# Design review of a minibinder against a HAD family hydrolase

The target was a HAD family hydrolase: MARSSRRALVNAQADGWTCVIVTNGRTIQQETKIRNPGLDRLVQGWVVSEAVGHKKPEPEIFQAAAAAVGLPLPGAWVIGDSPHADIAGADALGLRSVWVTDGRPWTQGSYEPTHTAPDVASAINHAIGTRP

The starting minibinder was: MPTIYIDIDSLLIDLLDDARRGGSRRDRRRRRRIIRRLIRTFYRFYPNGSLEALEAYLRAILRR

Structure prediction before any mutation:
């Protein structure tokens, strides 16, 4: 039973955080990935690049995600495993980020994540623990 | 209010990885990389595949 990420999402929401999925891909496929494991009931929204017409790391998809939940972007965290899509996207917008390493070293030279974590559960726990 | 934007594939890997199994950090790293590749492959061939089908697919391939 993979409970740590579900628990982290629940804890984030209990702690006043809004969690939004931002994903590159085709709408039907990505929504299947969200709905089948019940993540649609654990996050407050999602955006898919096909539906938005822009993909990570383009700022427009993150702006669409913020608009989807009616919240401003500044002060947000971006969590993901792709240096180019997730971390570069966050960097370009001045957002904080946690790179999910899966044990890989960081190899980019011109930008870097705010924090690294081995998995998403740890990344979420870090983000909510650093509330200003 | 504070917002977190999260990649779906990173979340799926967490949900499908059995953290309770333990093992070395190197073993967990390898397993998670394999899961990432297998999720990509699974949805390429079964775009509407259920979570149960994905779990069975992973179990069949990772049982060794």
């Amino acid at each position: 039973m993979a409970r740590s990420s579900r628990r982290a999402l629940v804890n984030a929401q209990a702690d006043g955080w809004t969690c939004v999925i931002v994903t590159n891909g085709r709408t039907i496929q990505q929504e299947t990935k969200i709905r089948n494991p019940g993540l649609d009931r654990l996050v407050q929204g999602w955006v898919v690049s096909e539906a938005v017409g822009h993909k990570k790391p383009e700022p427009e998809i993150f702006q669409a995600a913020a608009a989807a939940v009616g919240l401003p972007l500044p002060g947000a965290w971006v969590i993901g495993d792709s240096p180019h899509a997730d971390i570069a996207g966050a960097d370009a917008l001045g957002l904080r980020s946690v790179w999910v390493t899966d044990g890989r070293p960081w190899t980019q030279g011109s930008y870097e994540p705010t924090h690294t974590a081995p998995d998403v559960a740890s990344a979420i726990n870090h983000a909510i623990g650093t509330r200003p | 209010m504070p917002t977190i934007y999260i990649d779906i594939d990173s979340l799926l890997i967490d949900l499908l990885d059995d953290a309770r199994r333990g093992g070395s950090r190197r073993d967990r790293r390898r397993r998670r990389r394999i899961i990432r590749r297998l999720i990509r492959t699974f949805y390429r061939f079964y775009p509407n595949g259920s979570l149960e089908a994905l779990e069975a697919y992973l179990r069949a391939i990772l049982r060794r």

All structures and outcomes described here were computed rather than measured, and real binding may differ.

## The binder's strand and first helix

In step 1, the D7M edit was predicted to severely compromise affinity relative to the template, meaning the best design so far and here the starting one. Binder Asp7, in the loop after the strand, had formed a salt bridge with target Lys56 and a backbone hydrogen bond with target Ile79. The variant could not be placed reliably. Losing the charge pair plausibly outweighed any relief from the target's nearby Asp81 and Asp86.

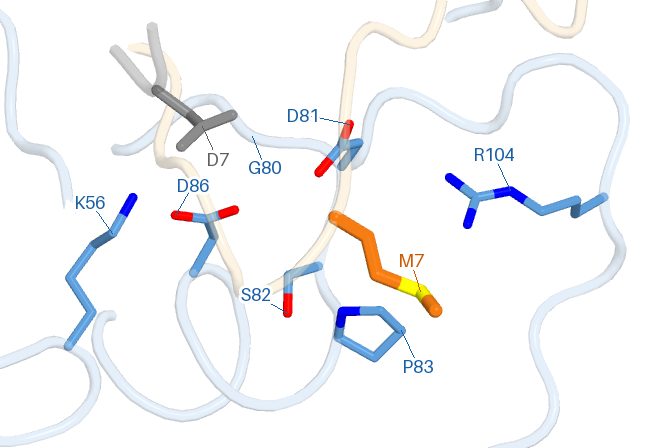
D7M is laid onto the template's pose, with the old side chain gray, the new one orange, and target residues including Lys56, Asp81 and Asp86 blue. The close-ups each come from a single predicted structure, whose polar contacts are dashed; the discussion ignores those that don't recur across predictions.

In step 2, D9T+L51V was expected to impair binding. In the binder's first helix, Thr9 gave up the salt bridge to target Lys33 and only grazed target Asp81. In its third helix, Val51 still rested on target Asn36 and Pro37, as leucine had. Neither edit could be blamed alone, and both were dropped.

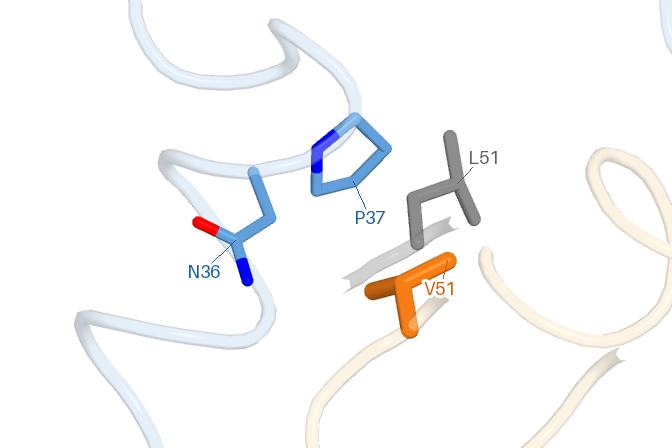
L51V is shown beside target Asn36 and Pro37.

With I4F+L11N in step 3, the modelled interface was far worse than the template's, and no dependable pose emerged. Binder Ile4, on the strand, had fitted among target Trp17, Cys19, Ile79 and Ala127, while binder Leu11 had covered target Ile21, Leu39 and Val120. Crowding by the ring, a polar amide on a nonpolar patch, or both could have been responsible.

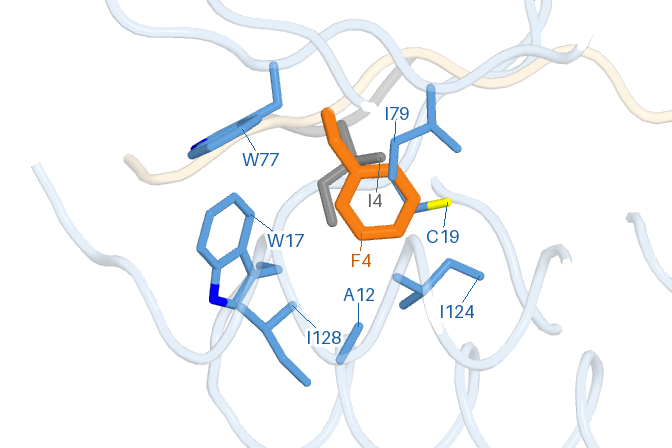
I4F is shown among target Trp17, Cys19, Trp77 and Ile79.

Step 4, L12Y, led to a predicted loss of affinity. The tyrosine, in the binder's first helix, kept leucine's contact with target Lys33 and also reached target Pro37. Elsewhere, binder Ser10 lost a hydrogen bond to target Asp81, so the larger ring may have nudged the helix out of position.

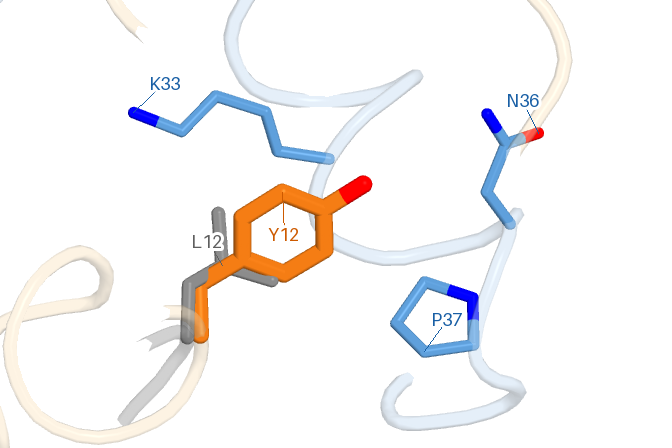
L12Y is shown with target Lys33, Asn36 and Pro37.

## The binder's N-terminus and helices

In step 5, the M1E+R32G variant's predicted affinity decreased. Binder Glu1 still touched target Leu71, but Gly32, in the binder's second helix, lost arginine's salt bridge to target Asp102 and its packing against target Asp119. Since glycine also tends to destabilize helices, R32G seemed the likelier cause, though it was not tested alone.

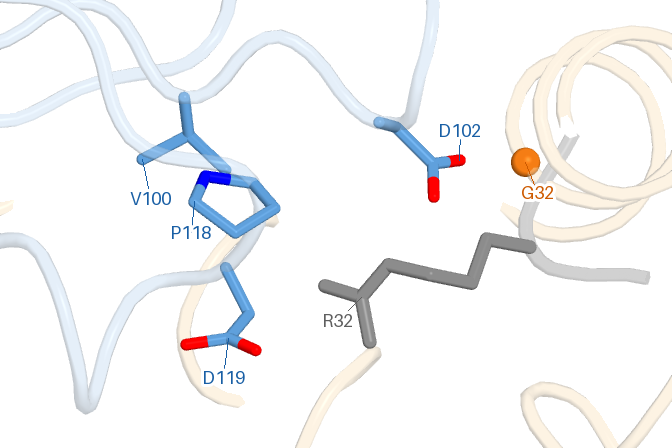
R32G is shown near target Asp102, Pro118 and Asp119.

The D9L edit of step 6 was expected to leave affinity about the same, and the template was retained. Binder Leu9 lost the salt bridge to target Lys33 and merely brushed target Asp81. That bridge therefore looked dispensable, suggesting that the loss in step 2 came from threonine itself, which suits helices poorly, or from L51V.

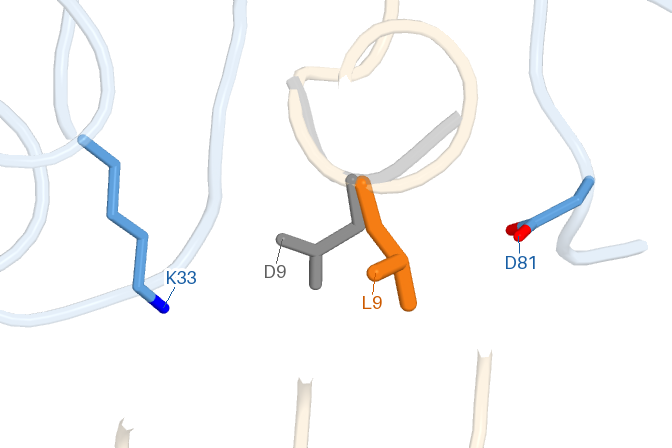
D9L is shown with target Lys33 and Asp81.

## The strand pairing and its polar neighbours

In step 7, I6W+S10H was predicted to impair binding greatly, leaving no trustworthy pose. Binder Ile6 had paired its backbone with target Val20 and Val22 and leaned on target Ile124, while binder Ser10 had hydrogen-bonded to both backbone and side chain of target Asp81. Both replacements were bulkier, and either may have been too large for its site.

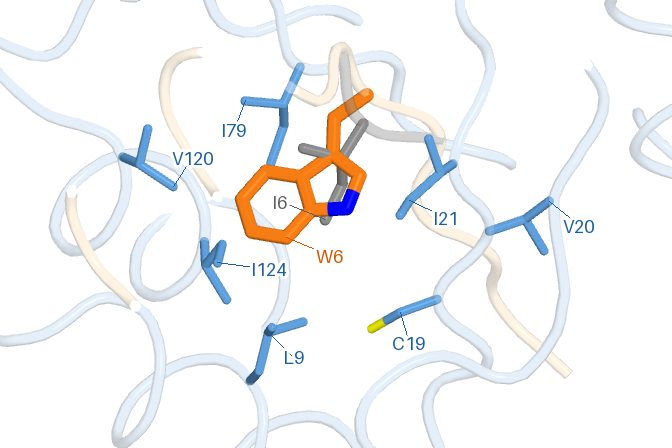
I6W is shown among target Cys19, Ile21, Ile79 and Ile124.

For D7A+R36Y in step 8, the computed interface was much poorer than the template's. The edits removed the charges that had linked binder Asp7 to target Lys56 and binder Arg36, in the second helix, to target Asp81 and Asp102. The variant's placement was too uncertain to interpret. The result agreed with step 1 but could not establish the separate value of binder Arg36.

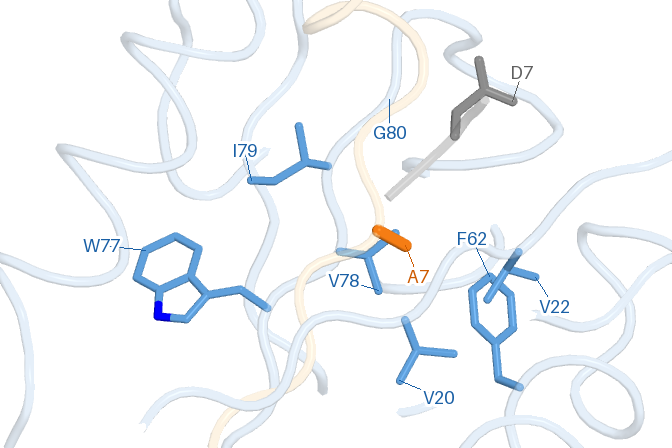
D7A is laid onto the template's pose, with target residues including Val22, Ile79 and Gly80.

Step 9, D14A, brought a computed loss of affinity. Asp14, in the binder's first helix, had hydrogen-bonded to target Ser5 and to the backbone of target Val120 and Ala121, whereas alanine kept only a contact with Val120. Aspartate suits the exposed backbone amides at the start of a helix, and capping the target helix in this way apparently outweighed repulsion from target Asp119.

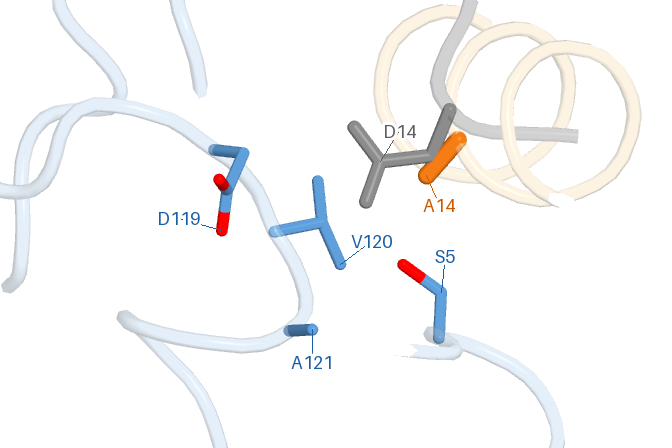
D14A is shown with target Ser5, Asp119, Val120 and Ala121.

In step 10, the I4P variant's modelled affinity fell sharply, and no reliable pose was found. Besides filling a nonpolar pocket, binder Ile4 had made backbone hydrogen bonds with target Thr18 and Val20. Proline lacks an amide hydrogen and restricts the backbone, so it probably disrupted that strand pairing.

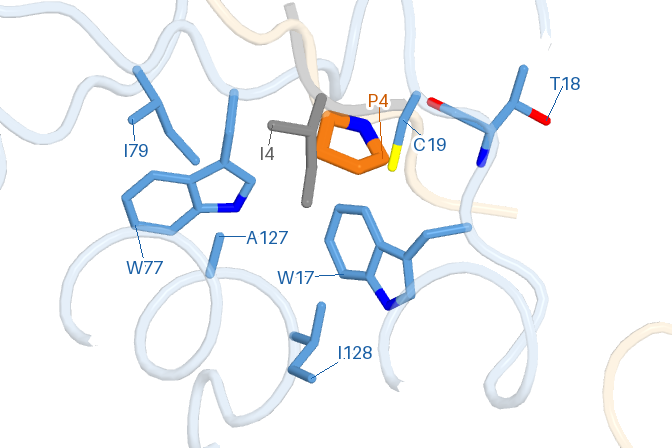
I4P is shown near target Trp17, Thr18, Cys19 and Ile79.

## The target's loops and nonpolar pocket

In step 11, the R29Y edit was predicted to boost affinity greatly, and the variant became the template. Tyr29, in the binder's second helix, kept arginine's contacts with target Asp102 and Gly103 and added target Pro118. Aromatic rings pack well against proline, and the arginine had formed no salt bridge, so the exchange plausibly added contact at little cost. Farther away, binder Tyr43 traded its packing on target Gln29 for target Thr32, which also gained a hydrogen bond with the backbone of binder Pro47.

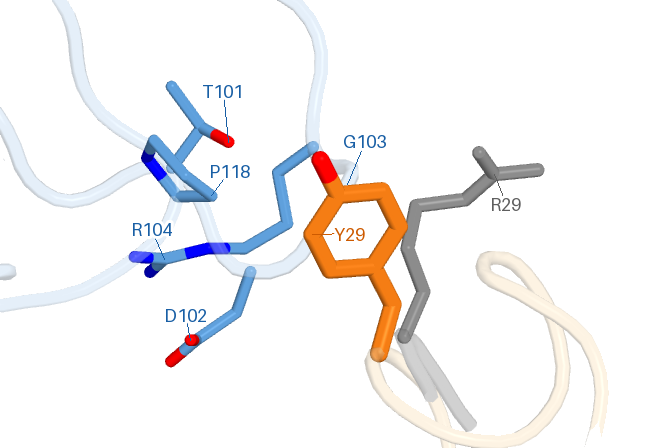
R29Y is shown with target Asp102, Gly103 and Pro118.

In step 12, Y5F+D18E was predicted to improve binding, and both edits joined R29Y in the template. Binder Phe5 preserved the strand's backbone bonds to target Trp77 and Ile79, stayed among target Val20, Val22, Ala65, Ala66, Leu73, Ala76 and Val78, and newly met target Phe62. Glu18, in a binder loop, lost aspartate's contact with target Ala2 and found no lasting partner. Removing a hydroxyl from so nonpolar a pocket was a reasonable explanation, although the two edits were not separated.

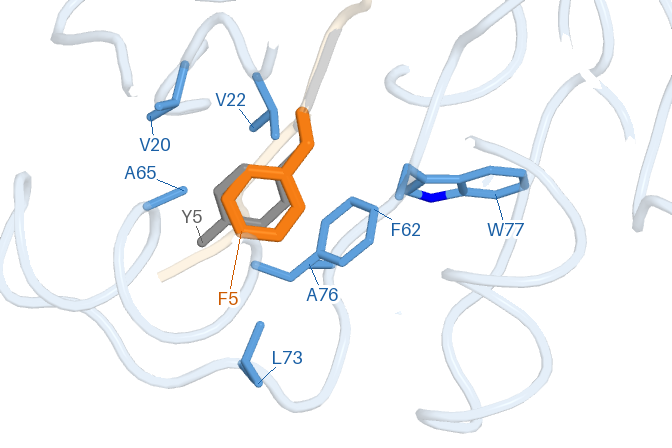
Y5F is shown among target Val20, Val22, Phe62 and Leu73.

## The first helix and the binder's loops

With I8A+A19Y in step 13, the modelled interface was far worse than the new template's. Ile8, in the binder's first helix, had touched target Ile21, Thr23, Lys33 and Ile34, of which alanine reached only Thr23. Binder loop position 19 had no persistent target contact before or after. A gap beneath the helix could have explained the loss, especially as binder Ser10, Leu11 and Leu15 also shed contacts.

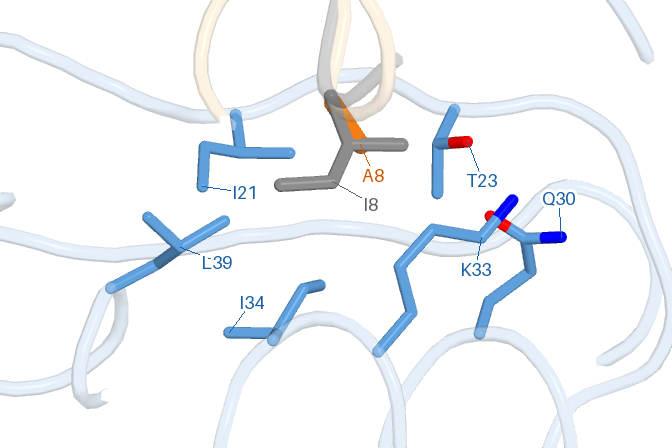
I8A is shown with target Ile21, Thr23, Lys33 and Ile34.

Step 14, P2N+D7N, gave a predicted loss of affinity. Binder Asn2 retained proline's packing against target Trp17 and its backbone bond to target Thr18. Binder Asn7 held on to target Ile79 and hydrogen-bonded to target Lys56 and Asp81, but the salt bridge was gone. Together with steps 1 and 8, this suggested that the negative charge itself mattered, though P2N may have contributed.

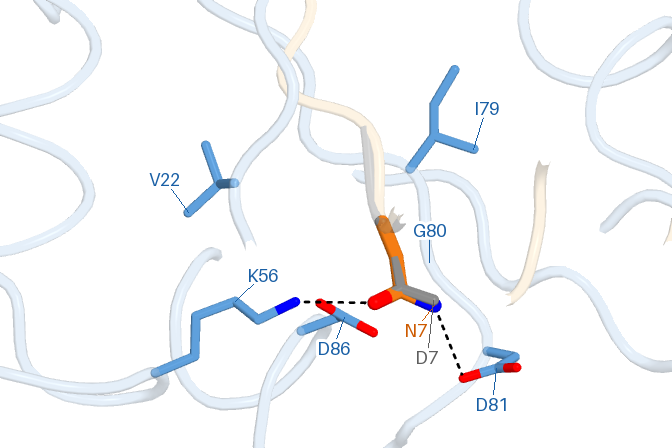
D7N is shown with target Lys56, Ile79, Asp81 and Asp86.

In step 15, the A19Y variant's expected affinity decreased. Neither alanine nor tyrosine at this binder position engaged the target consistently, and small contact shifts in the second helix offered no clear explanation. Because the loss was smaller than in step 13, I8A had probably added harm of its own there.

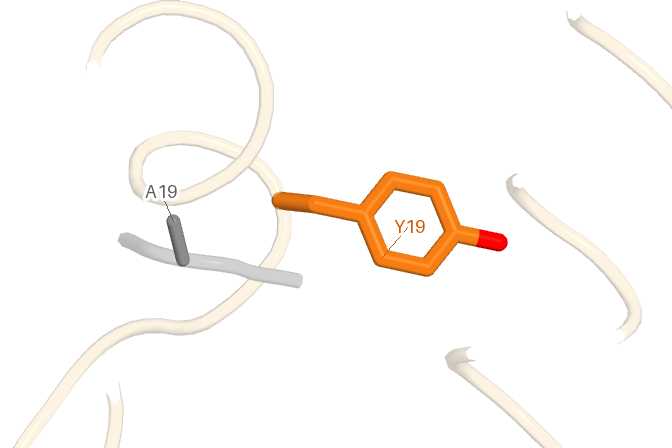
A19Y is shown with the template laid onto the variant's pose and no target residue near enough to draw.

In step 16, the P2R+L11I edits were predicted to compromise affinity. Binder Arg2 maintained the contacts with target Trp17 and Thr18. Binder Ile11 still met target Ile21 and Leu39 but no longer reached target Leu9 or Val120. Isoleucine branches closer to the backbone than leucine, so its shape may have fitted this patch less well.

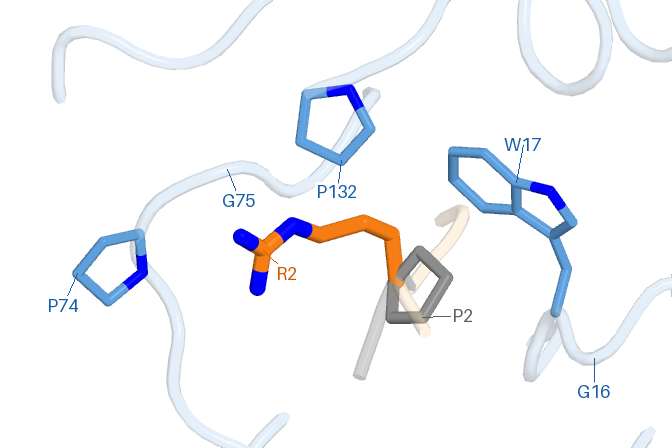
P2R is shown near target Gly16, Trp17 and Pro74.

In step 17, P2R+S10D was expected to make little difference to binding, and neither edit was carried forward. Binder Arg2 added contact with target Gly16 and a hydrogen bond to the backbone of target Asp15, but lay near the like charge of target Arg131. Binder Asp10 kept the bond to the backbone of target Asp81, lost the one to its side chain, and settled against target Gly80 and Val120, close to the target's acidic Asp81 and Asp86. New contacts and repulsion may have cancelled out. The result also pointed tentatively to L11I as the liability in step 16.

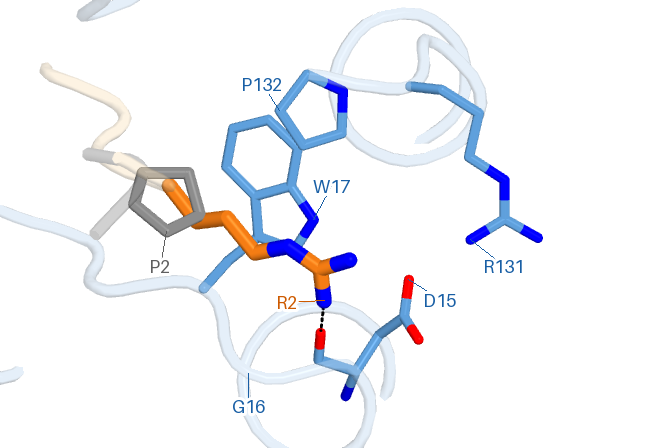
P2R is shown with target Asp15, Gly16, Trp17 and Arg131.

## The whole interface

The best design carried Y5F+D18E+R29Y and was predicted to bind far better than the starting one, with a confidently modelled interface. Its sequence was: MPTIFIDIDSLLIDLLDEARRGGSRRDRYRRRRIIRRLIRTFYRFYPNGSLEALEAYLRAILRR

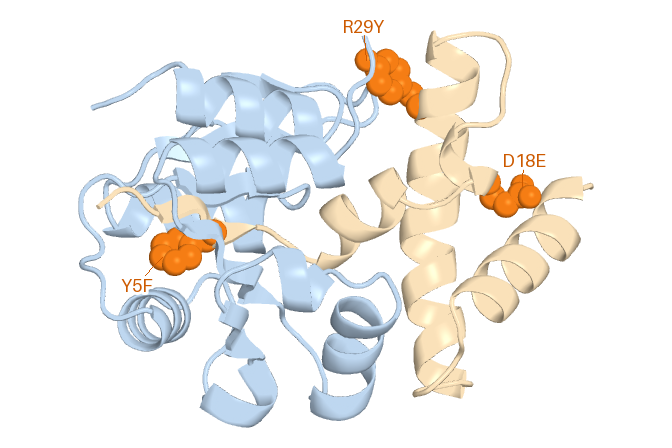
The final complex is shown with the target pale blue, the binder pale orange, and the side chains of Y5F+D18E+R29Y as orange spheres.

The predictions favored a binder strand whose backbone paired with target Thr18, Val20 and Val22 on one side and target Trp77 and Ile79 on the other. Its preferred side chains were isoleucine at binder positions 4 and 6 and, with the caveat of a paired edit, phenylalanine at position 5. In the first helix, binder Ile8 and Leu11 appeared to supply the nonpolar size and shape that the target's surface needed.

Among polar contacts, the predictions favored binder Asp7 facing target Lys56 and binder Asp14 capping the target helix at Val120. In the second helix, binder Tyr29 against target Pro118 gave the clearest predicted gain, and binder Arg32 and Arg36 seemed worth keeping opposite target Asp102, with Arg36 also reaching target Asp81. The binder tolerated leucine at position 9, and Arg2 together with Asp10.

The predictions argued against proline at binder position 4, neutral replacements for its Asp7 or Asp14, and tyrosine at positions 12 or 19. On the weaker evidence of paired edits, they also discouraged bulky rings at binder positions 4, 6 and 10, alanine at 8, asparagine or isoleucine at 11, and glycine at 32.